Substitutions in a minibinder against a Paenibacillus LytTr protein

Target, from a Paenibacillus LytTr DNA-binding domain-containing protein: MLNHVQLTYYESKTSGVDIMIIIGVKIHDRTGMESDFVELSLGDVNYIDLWQPTKSKEKCPAYHTEGGSYLSLRTLKDVSKAYANYGFKPYDSSTIINENRIAKTETTDSGSNIYFDDGTFVRVRSKL

Starting binder, 63 residues: MTLRELFERQDAIYRKALGIPDREPDGFSIAERLRQYRRFLEDAGPPPPSEEVNRGFDELEAL

Computed backbone of the complex, before any changes:
């Protein structure tokens, strides 16, 4: 339940770290209209991975938030570089974690499980 | 806000955050990214992008 329009006017007024606004495109519940293109606060993103449509051989970076998942308009390499100063770190070759949203982590035999406050988690191959 | 305005604003914010000058970006072109993205949306299943959205993409590729 995001009011993304209101955030764009205040990105440089917040004390401390600036709020970075990003554009994503709904993966689910699309209408085909311009409303599928959504402005998101980067701070609301739990993690970024690669998403592959069923019929495609190509993968697209995806932002995963409590409110849904959205395709990125940038490559994973670009977003990893751009968002590093906002607490995003690559945990393996296909997964970038927003460390500000981690609730807990668990090391496993094959890597790690990263849990977020909203009760979701992602598995990464990097052992912590 | 139009699709063009959204993309232009996102690009400006991204360039400022990375300290990238107004020169041509190295590597992946925006036109190639948009074409790839349109294909992903088509592959994602119905509904496909509307004619209005596709016109917006065509305009962005022309820039």
């Amino acid at each position: 339940m995001l009011n993304h329009v209101q955030l764009t006017y205040y990105e440089s007024k917040t004390s401390g770290v600036d709020i970075m606004i990003i554009i994503g495109v709904k993966i689910h519940d699309r209408t085909g209209m311009e409303s599928d293109f959504v402005e998101l606060s980067l701070g609301d993103v739990n993690y970024i991975d690669l998403w592959q449509p069923t019929k495609s051989k190509e993968k697209c970076p995806a932002y995963h938030t409590e409110g849904g998942s959205y395709l990125s308009l940038r490559t994973l390499k670009d977003v990893s570089k751009a968002y590093a100063n906002y607490g995003f770190k690559p945990y393996d070759s296909s997964t970038i974690i927003n460390e500000n949203r981690i609730a807990k982590t668990e090391t496993t035999d094959s890597g790690s499980n990263i849990y977020f406050d909203d009760g979701t988690f992602v598995r990464v191959r990097s052992k912590l | 806000m139009t699709l063009r305005e959204l993309f232009e604003r996102q690009d400006a914010i991204y360039r400022k955050a990375l300290g990238i000058p107004d020169r041509e970006p190295d590597g992946f072109s925006i036109a190639e990214r948009l074409r790839q993205y349109r294909r992903f949306l088509e592959d994602a299943g119905p509904p496909p992008p509307s004619e209005e959205v596709n016109r917006g993409f065509d305009e962005l590729e022309a820039l």

The site combines hydrophobic strand residues of the target (I23, V25, F37, L71) with loops bearing R30, E58, L73 and R74, and a helix bearing D78, K81 and A82. The binder meets it with three helices and a connecting loop. All structures and binding outcomes here are computational estimates, and none has been measured. Each variant is made from and compared with the baseline, the best design so far.

1. Binder L6, in helix 1, lies against target I23 and E39, while binder Q10 touches target I22 and I23 and hydrogen-bonds to the I23 backbone. Do L6I and Q10E together strengthen, weaken or preserve binding? Result: They strengthen it, by this estimate, and both enter the baseline. I6 contacts target I23, E34 and F37. E10 touches target I23 and L73 and forms a salt bridge with R74. The charge pair and the added hydrophobic contact could each help, and this variant does not separate them.

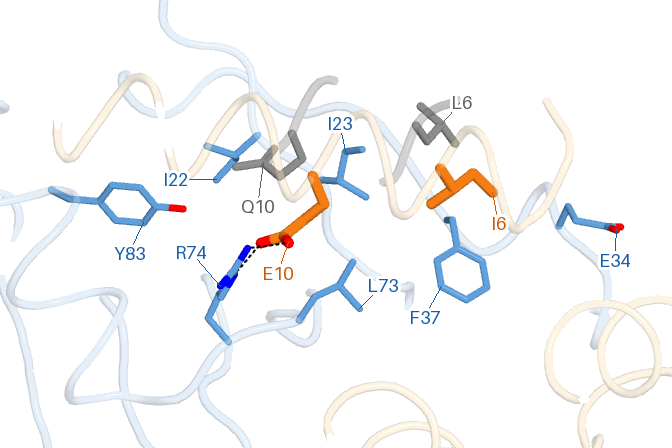
Q10E and L6I near target I23, F37 and R74, with old side chains gray, new ones orange and target residues blue. The close-ups each come from a single predicted structure, whose polar contacts are dashed; some don't hold up in repeat predictions, and the text doesn't count them.

2. Binder R33, in helix 2, rests against target R74, another positive residue. Where does R33Q belong: stronger binder, weaker binder or no change? Result: No change is predicted, and the baseline keeps R33. Q33 still touches target R74, while binder F40 and A44 lose contacts. Those losses may offset any relief of repulsion, or the charge may matter little.

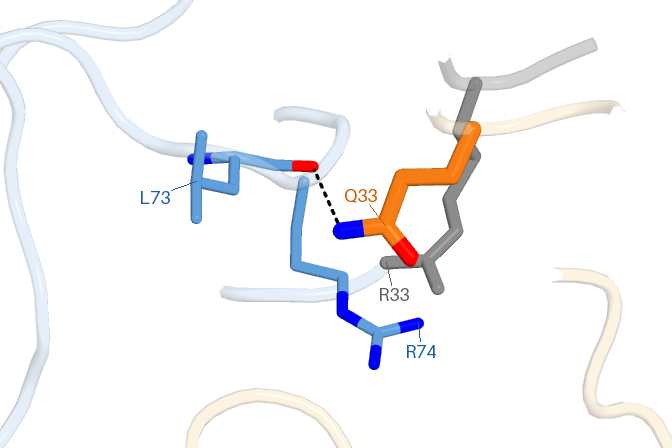
R33Q beside target L73 and R74.

3. Binder L3, early in helix 1, sits against target F37. What is the binding verdict on L3K? Result: Unfavorable, with weaker predicted binding, so L3 stays. The variant cannot be placed reliably on the target, leaving its contacts unknown. A charged side chain is plausibly a poorer partner than leucine for the aromatic ring.

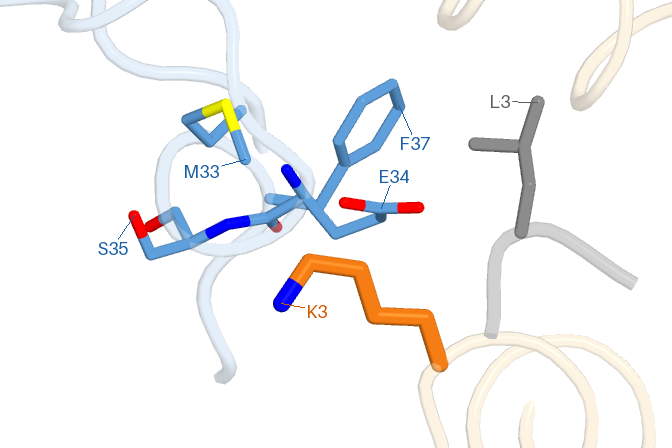
L3K overlaid on the baseline pose, near target M33, E34 and F37.

4. Binder R9, in helix 1, touches target I23 and makes a salt bridge with E39. What does R9Y do to affinity? Result: It lowers the computed affinity and is dropped. Y9 lies on target I21 and I23, but the salt bridge is gone, as are contacts from binder I13, F40 and A44. The added hydrophobic contact apparently cannot replace the charge pair.

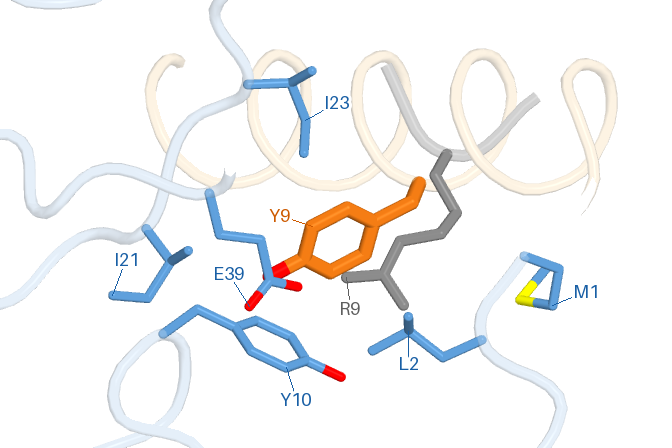
R9Y with target I21, I23 and E39.

5. Binder F28, in a loop, grazes target R74 and D78, and binder D43, in helix 2, contacts target P53 and S56. Do F28E and D43A make the association less stable? Result: No, the modelled association becomes more stable, and both are carried forward. E28 has no persistent target contact, while A43 still touches target P53. Removing a carboxylate from beside the target loop bearing E58 may help, though this pair alone cannot assign the credit.

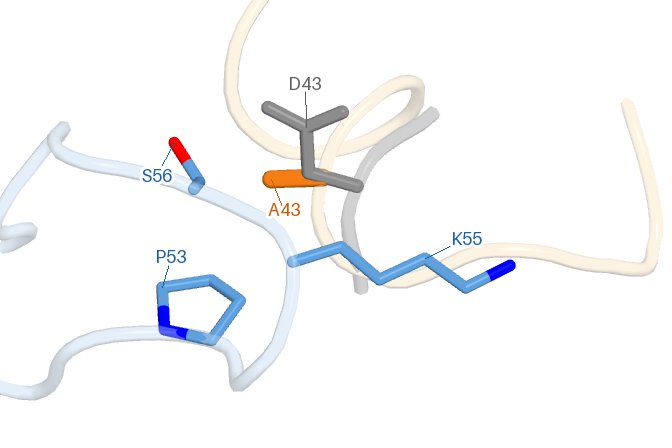
D43A beside target P53, K55 and S56.

6. Binder D11, in helix 1, forms a salt bridge with target R74. Would D11W bind any differently from the baseline? Result: Yes, it is predicted to bind more weakly, so D11 remains. W11 only brushes target R74. Tryptophan can stack against arginine, but here it seems to offer little in exchange for the lost salt bridge.

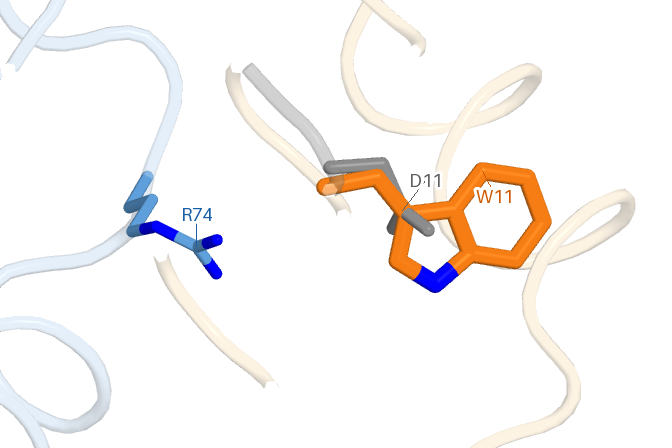
D11W next to target R74.

7. Binder R33 now touches target L73 and R74 and hydrogen-bonds to the L73 backbone. Binder P48, in a loop, skims target T31 and G32. Is binding strengthened, weakened or preserved by R33S with P48I? Result: Preserved, by this estimate, and neither is adopted. S33 makes only faint contact with target L73 and R74, as does I48 with target G32. Together with R33Q, this suggests that the arginine is dispensable.

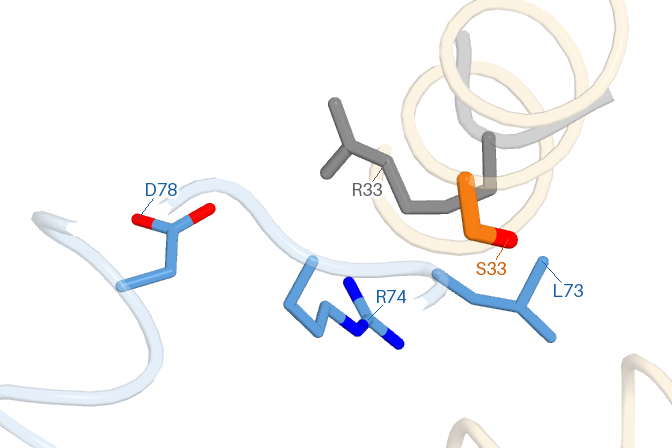
R33S with target L73, R74 and D78.

8. Binder M1, at the N-terminus, hardly reaches target E34, while binder P47, in the loop after helix 2, rests on target R30 and T31. Does M1K with P47Q give a stronger binder, a weaker binder or no change? Result: A weaker binder is predicted, and the baseline stands. K1 remains marginal, Q47 finds no lasting contact, and the binder shifts. Hydrogen bonds from binder G45 to target R30 and from binder S50 to target G32 disappear. Proline's rigidity may hold this loop in place, although P47Q is not tested alone.

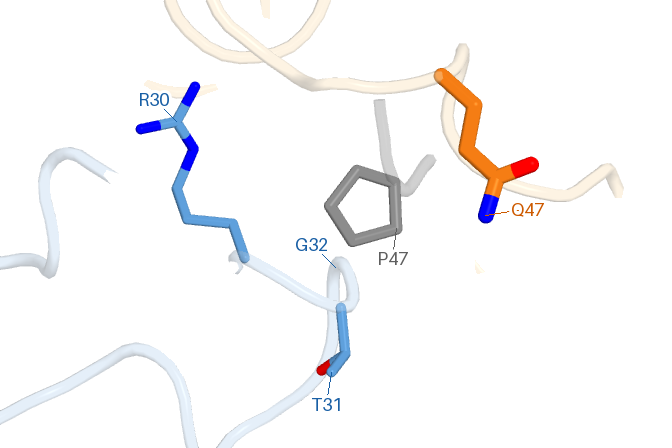
P47Q beside target R30, T31 and G32.

9. Binder L18, in helix 1, lies against target K81 and A82. What is the verdict on L18W? Result: Unfavorable, as computed binding weakens, and L18 is retained. W18 touches the same two residues, while binder R9, K16 and A43 lose contacts. The bulky ring may disturb how the binder sits without finding a new partner.

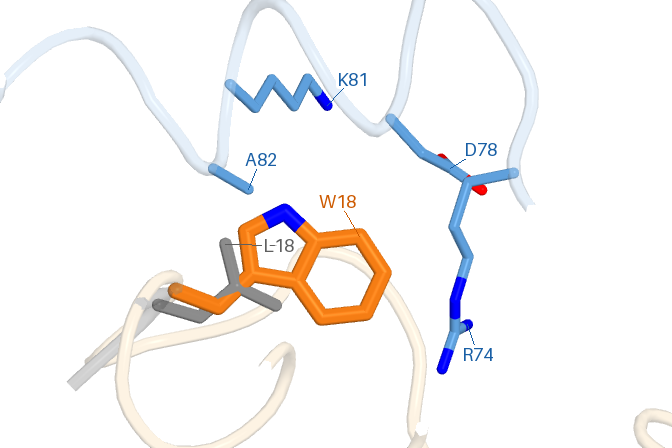
L18W near target D78, K81 and A82.

10. Binder D11 pairs with target R74, and binder L41, in helix 2, just reaches target R30. What do D11E and L41F do to affinity? Result: They leave predicted affinity about unchanged, and neither is kept. E11 preserves the salt bridge, and F41 contacts target V25, G32, D36 and F37. Meanwhile binder F7 loses target F37 and L73, so one ring's packing may simply replace another's.

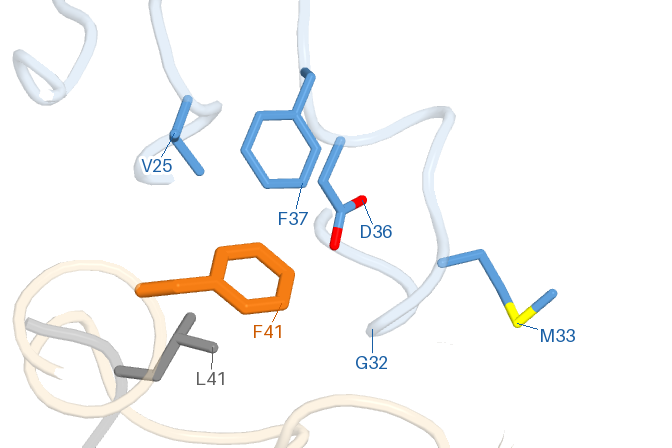
L41F near target V25, G32, D36 and F37, with the baseline binder overlaid on the variant's pose.

11. Binder E10 contacts target I23 and L73 and forms a salt bridge with R74. Does E10K make the association less stable? Result: Yes, the modelled association is far less stable, so E10 stays. K10 still touches target L73 but loses I23 and puts a positive charge near R74. Turning attraction into repulsion is the likely cause.

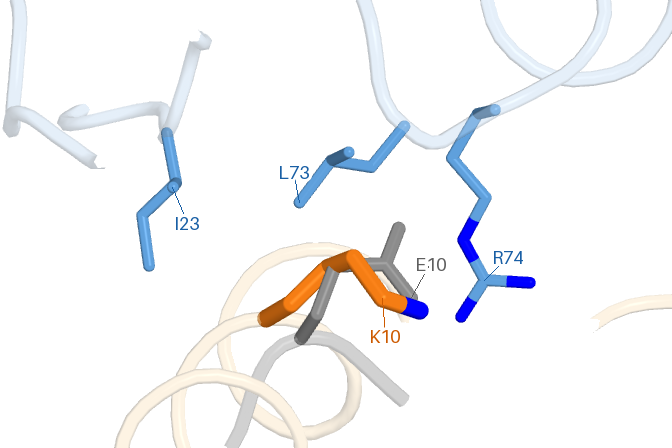
E10K with target I23, L73 and R74.

12. Binder L3 rests on target F37, and binder S29, in a loop, hydrogen-bonds to target R74. Would L3R with S29Q bind any differently from the baseline? Result: Yes, weaker binding is expected, and both are set aside. R3 contacts target E34 and F37, while Q29 loses the hydrogen bond and has no consistent partner. A charge at position 3 may be costly, as L3K suggests, but the missing hydrogen bond could also be responsible.

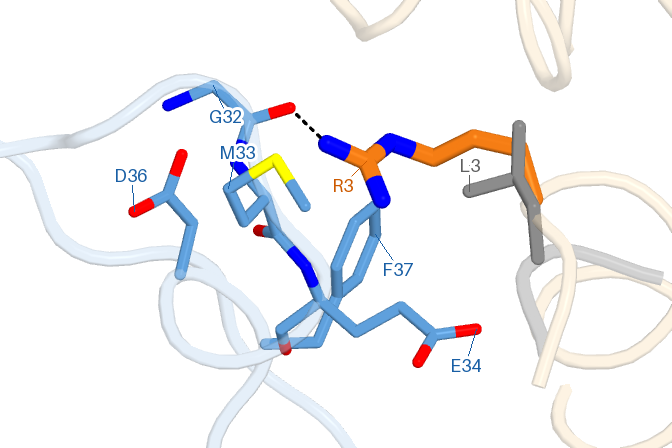
L3R near target E34, D36 and F37.

13. Binder F40, in helix 2, sits against target C60 and L71. Does F40H strengthen, weaken or preserve binding? Result: It strengthens binding greatly, by this estimate, and joins the baseline. H40 contacts target E58, C60 and P61. Binder A43 moves from target P53 to E58, and binder A44 gains target W51. The smaller, polar ring may suit the surroundings of the acidic E58 and let helix 2 settle better.

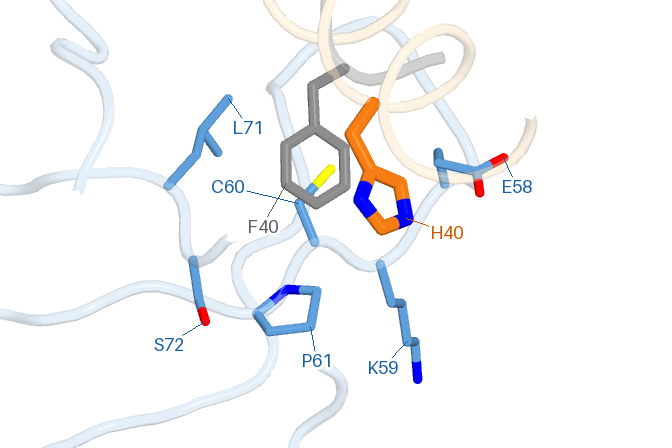
F40H among target E58, C60, P61 and L71.

14. Binder Q36, in helix 2, lightly touches target T75, as binder loop residue P49 does target G32. Which bin fits Q36R with P49L: stronger binder, weaker binder or no change? Result: A far weaker binder is predicted, and neither is carried forward. R36 skims target L73, R74 and T75, and L49 only grazes target G32. These contacts do not explain so large a loss. Repulsion from target R74 and a loop loosened by losing proline are both possibilities.

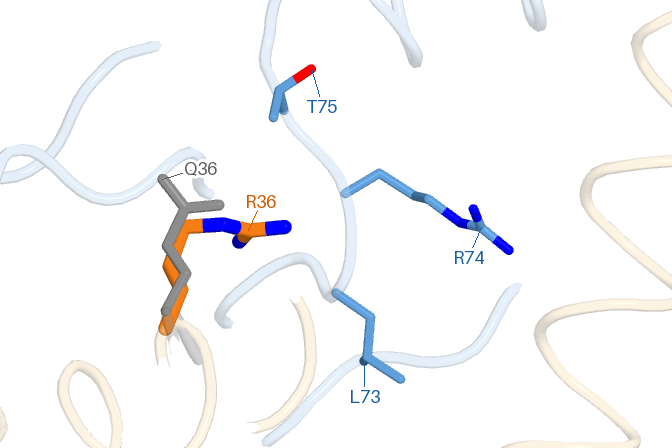
Q36R beside target L73, R74 and T75.

15. Binder A43 now lies against target E58. What is the binding verdict on A43D? Result: Strongly unfavorable, with much weaker computed binding, so A43 stays. D43 touches and hydrogen-bonds to target S56 but no longer contacts E58. Repulsion from that glutamate, or the cost of partly burying a carboxylate, probably outweighs the new bond. This single reversal supports a role for D43A in variant 5, though the baseline has since gained H40.

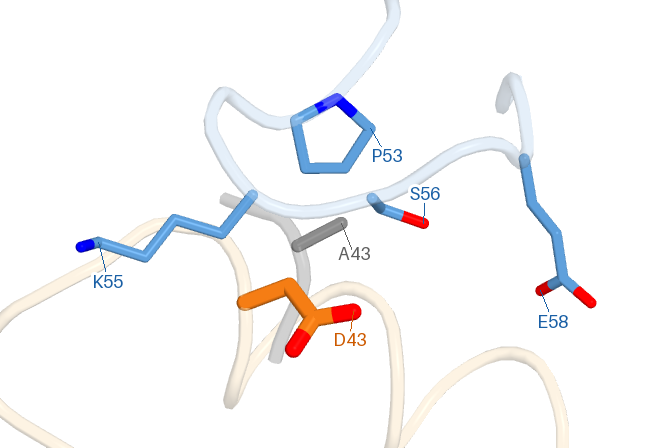
A43D with target P53, K55, S56 and E58.

16. Binder Y37, in helix 2, contacts the target's V25, F37, L71 and L73. What does Y37M do to affinity? Result: It raises predicted affinity and is kept. M37 retains target V25, L71 and L73 but gives up F37, and binder E52 gains contact with target E34. Flexible methionine may fit this hydrophobic patch better than a rigid ring with a polar hydroxyl.

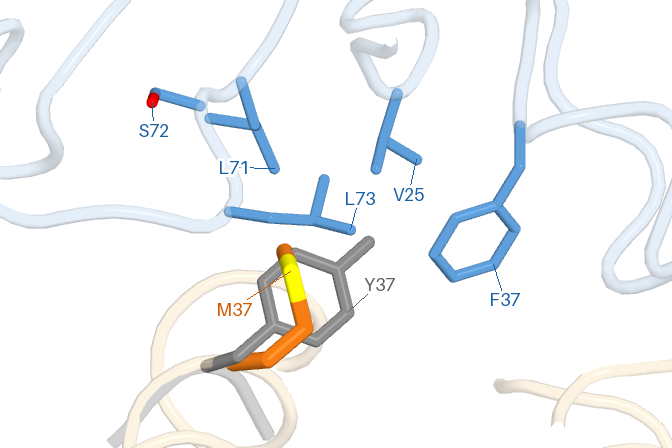
Y37M among target V25, F37, L71 and L73.

The best design overall carries L6I, Q10E, F28E, Y37M, F40H and D43A. It is predicted to bind far better than the start, and its interface is modelled with confidence.

Final sequence: MTLREIFEREDAIYRKALGIPDREPDGESIAERLRQMRRHLEAAGPPPPSEEVNRGFDELEAL

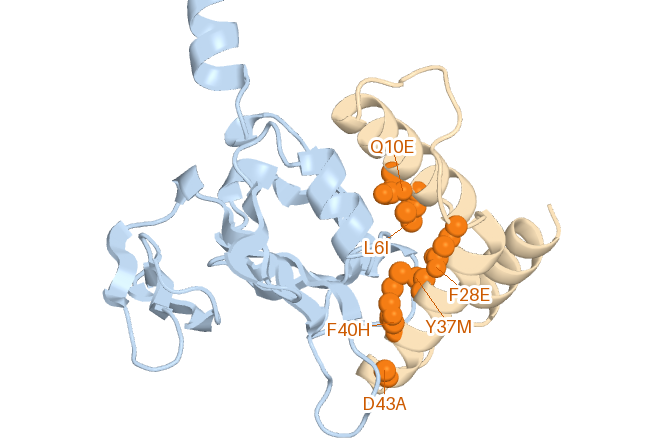
The final complex, with the target pale blue, the binder pale orange and side chains that differ from the start as orange spheres.

Along helix 1, the predictions favor complementary charges set among hydrophobic contacts. Acidic residues at binder positions 10 and 11 pair with target R74, and arginine at 9 pairs with target E39. Binder L3, I6 and F7 cover target F37, and leucine at 18 suits target K81 and A82. Binder I13, Y14 and A17 also line the interface, though, like F7, they are never varied.

Along helix 2, the predictions favor a flexible hydrophobic residue at 37 against target V25, L71 and L73, histidine at 40 beside target E58 and C60, and a small, neutral residue at 43. Position 33 appears tolerant. The following loop seems best left with its prolines and its hydrogen bonds to target R30 and G32.

The predictions argue most strongly against lysine at binder position 10, aspartate at 43, and Q36R combined with P49L. They also disfavor positive charge at 3, tryptophan at 18, and trading the salt bridge at 9 or 11 for an aromatic ring.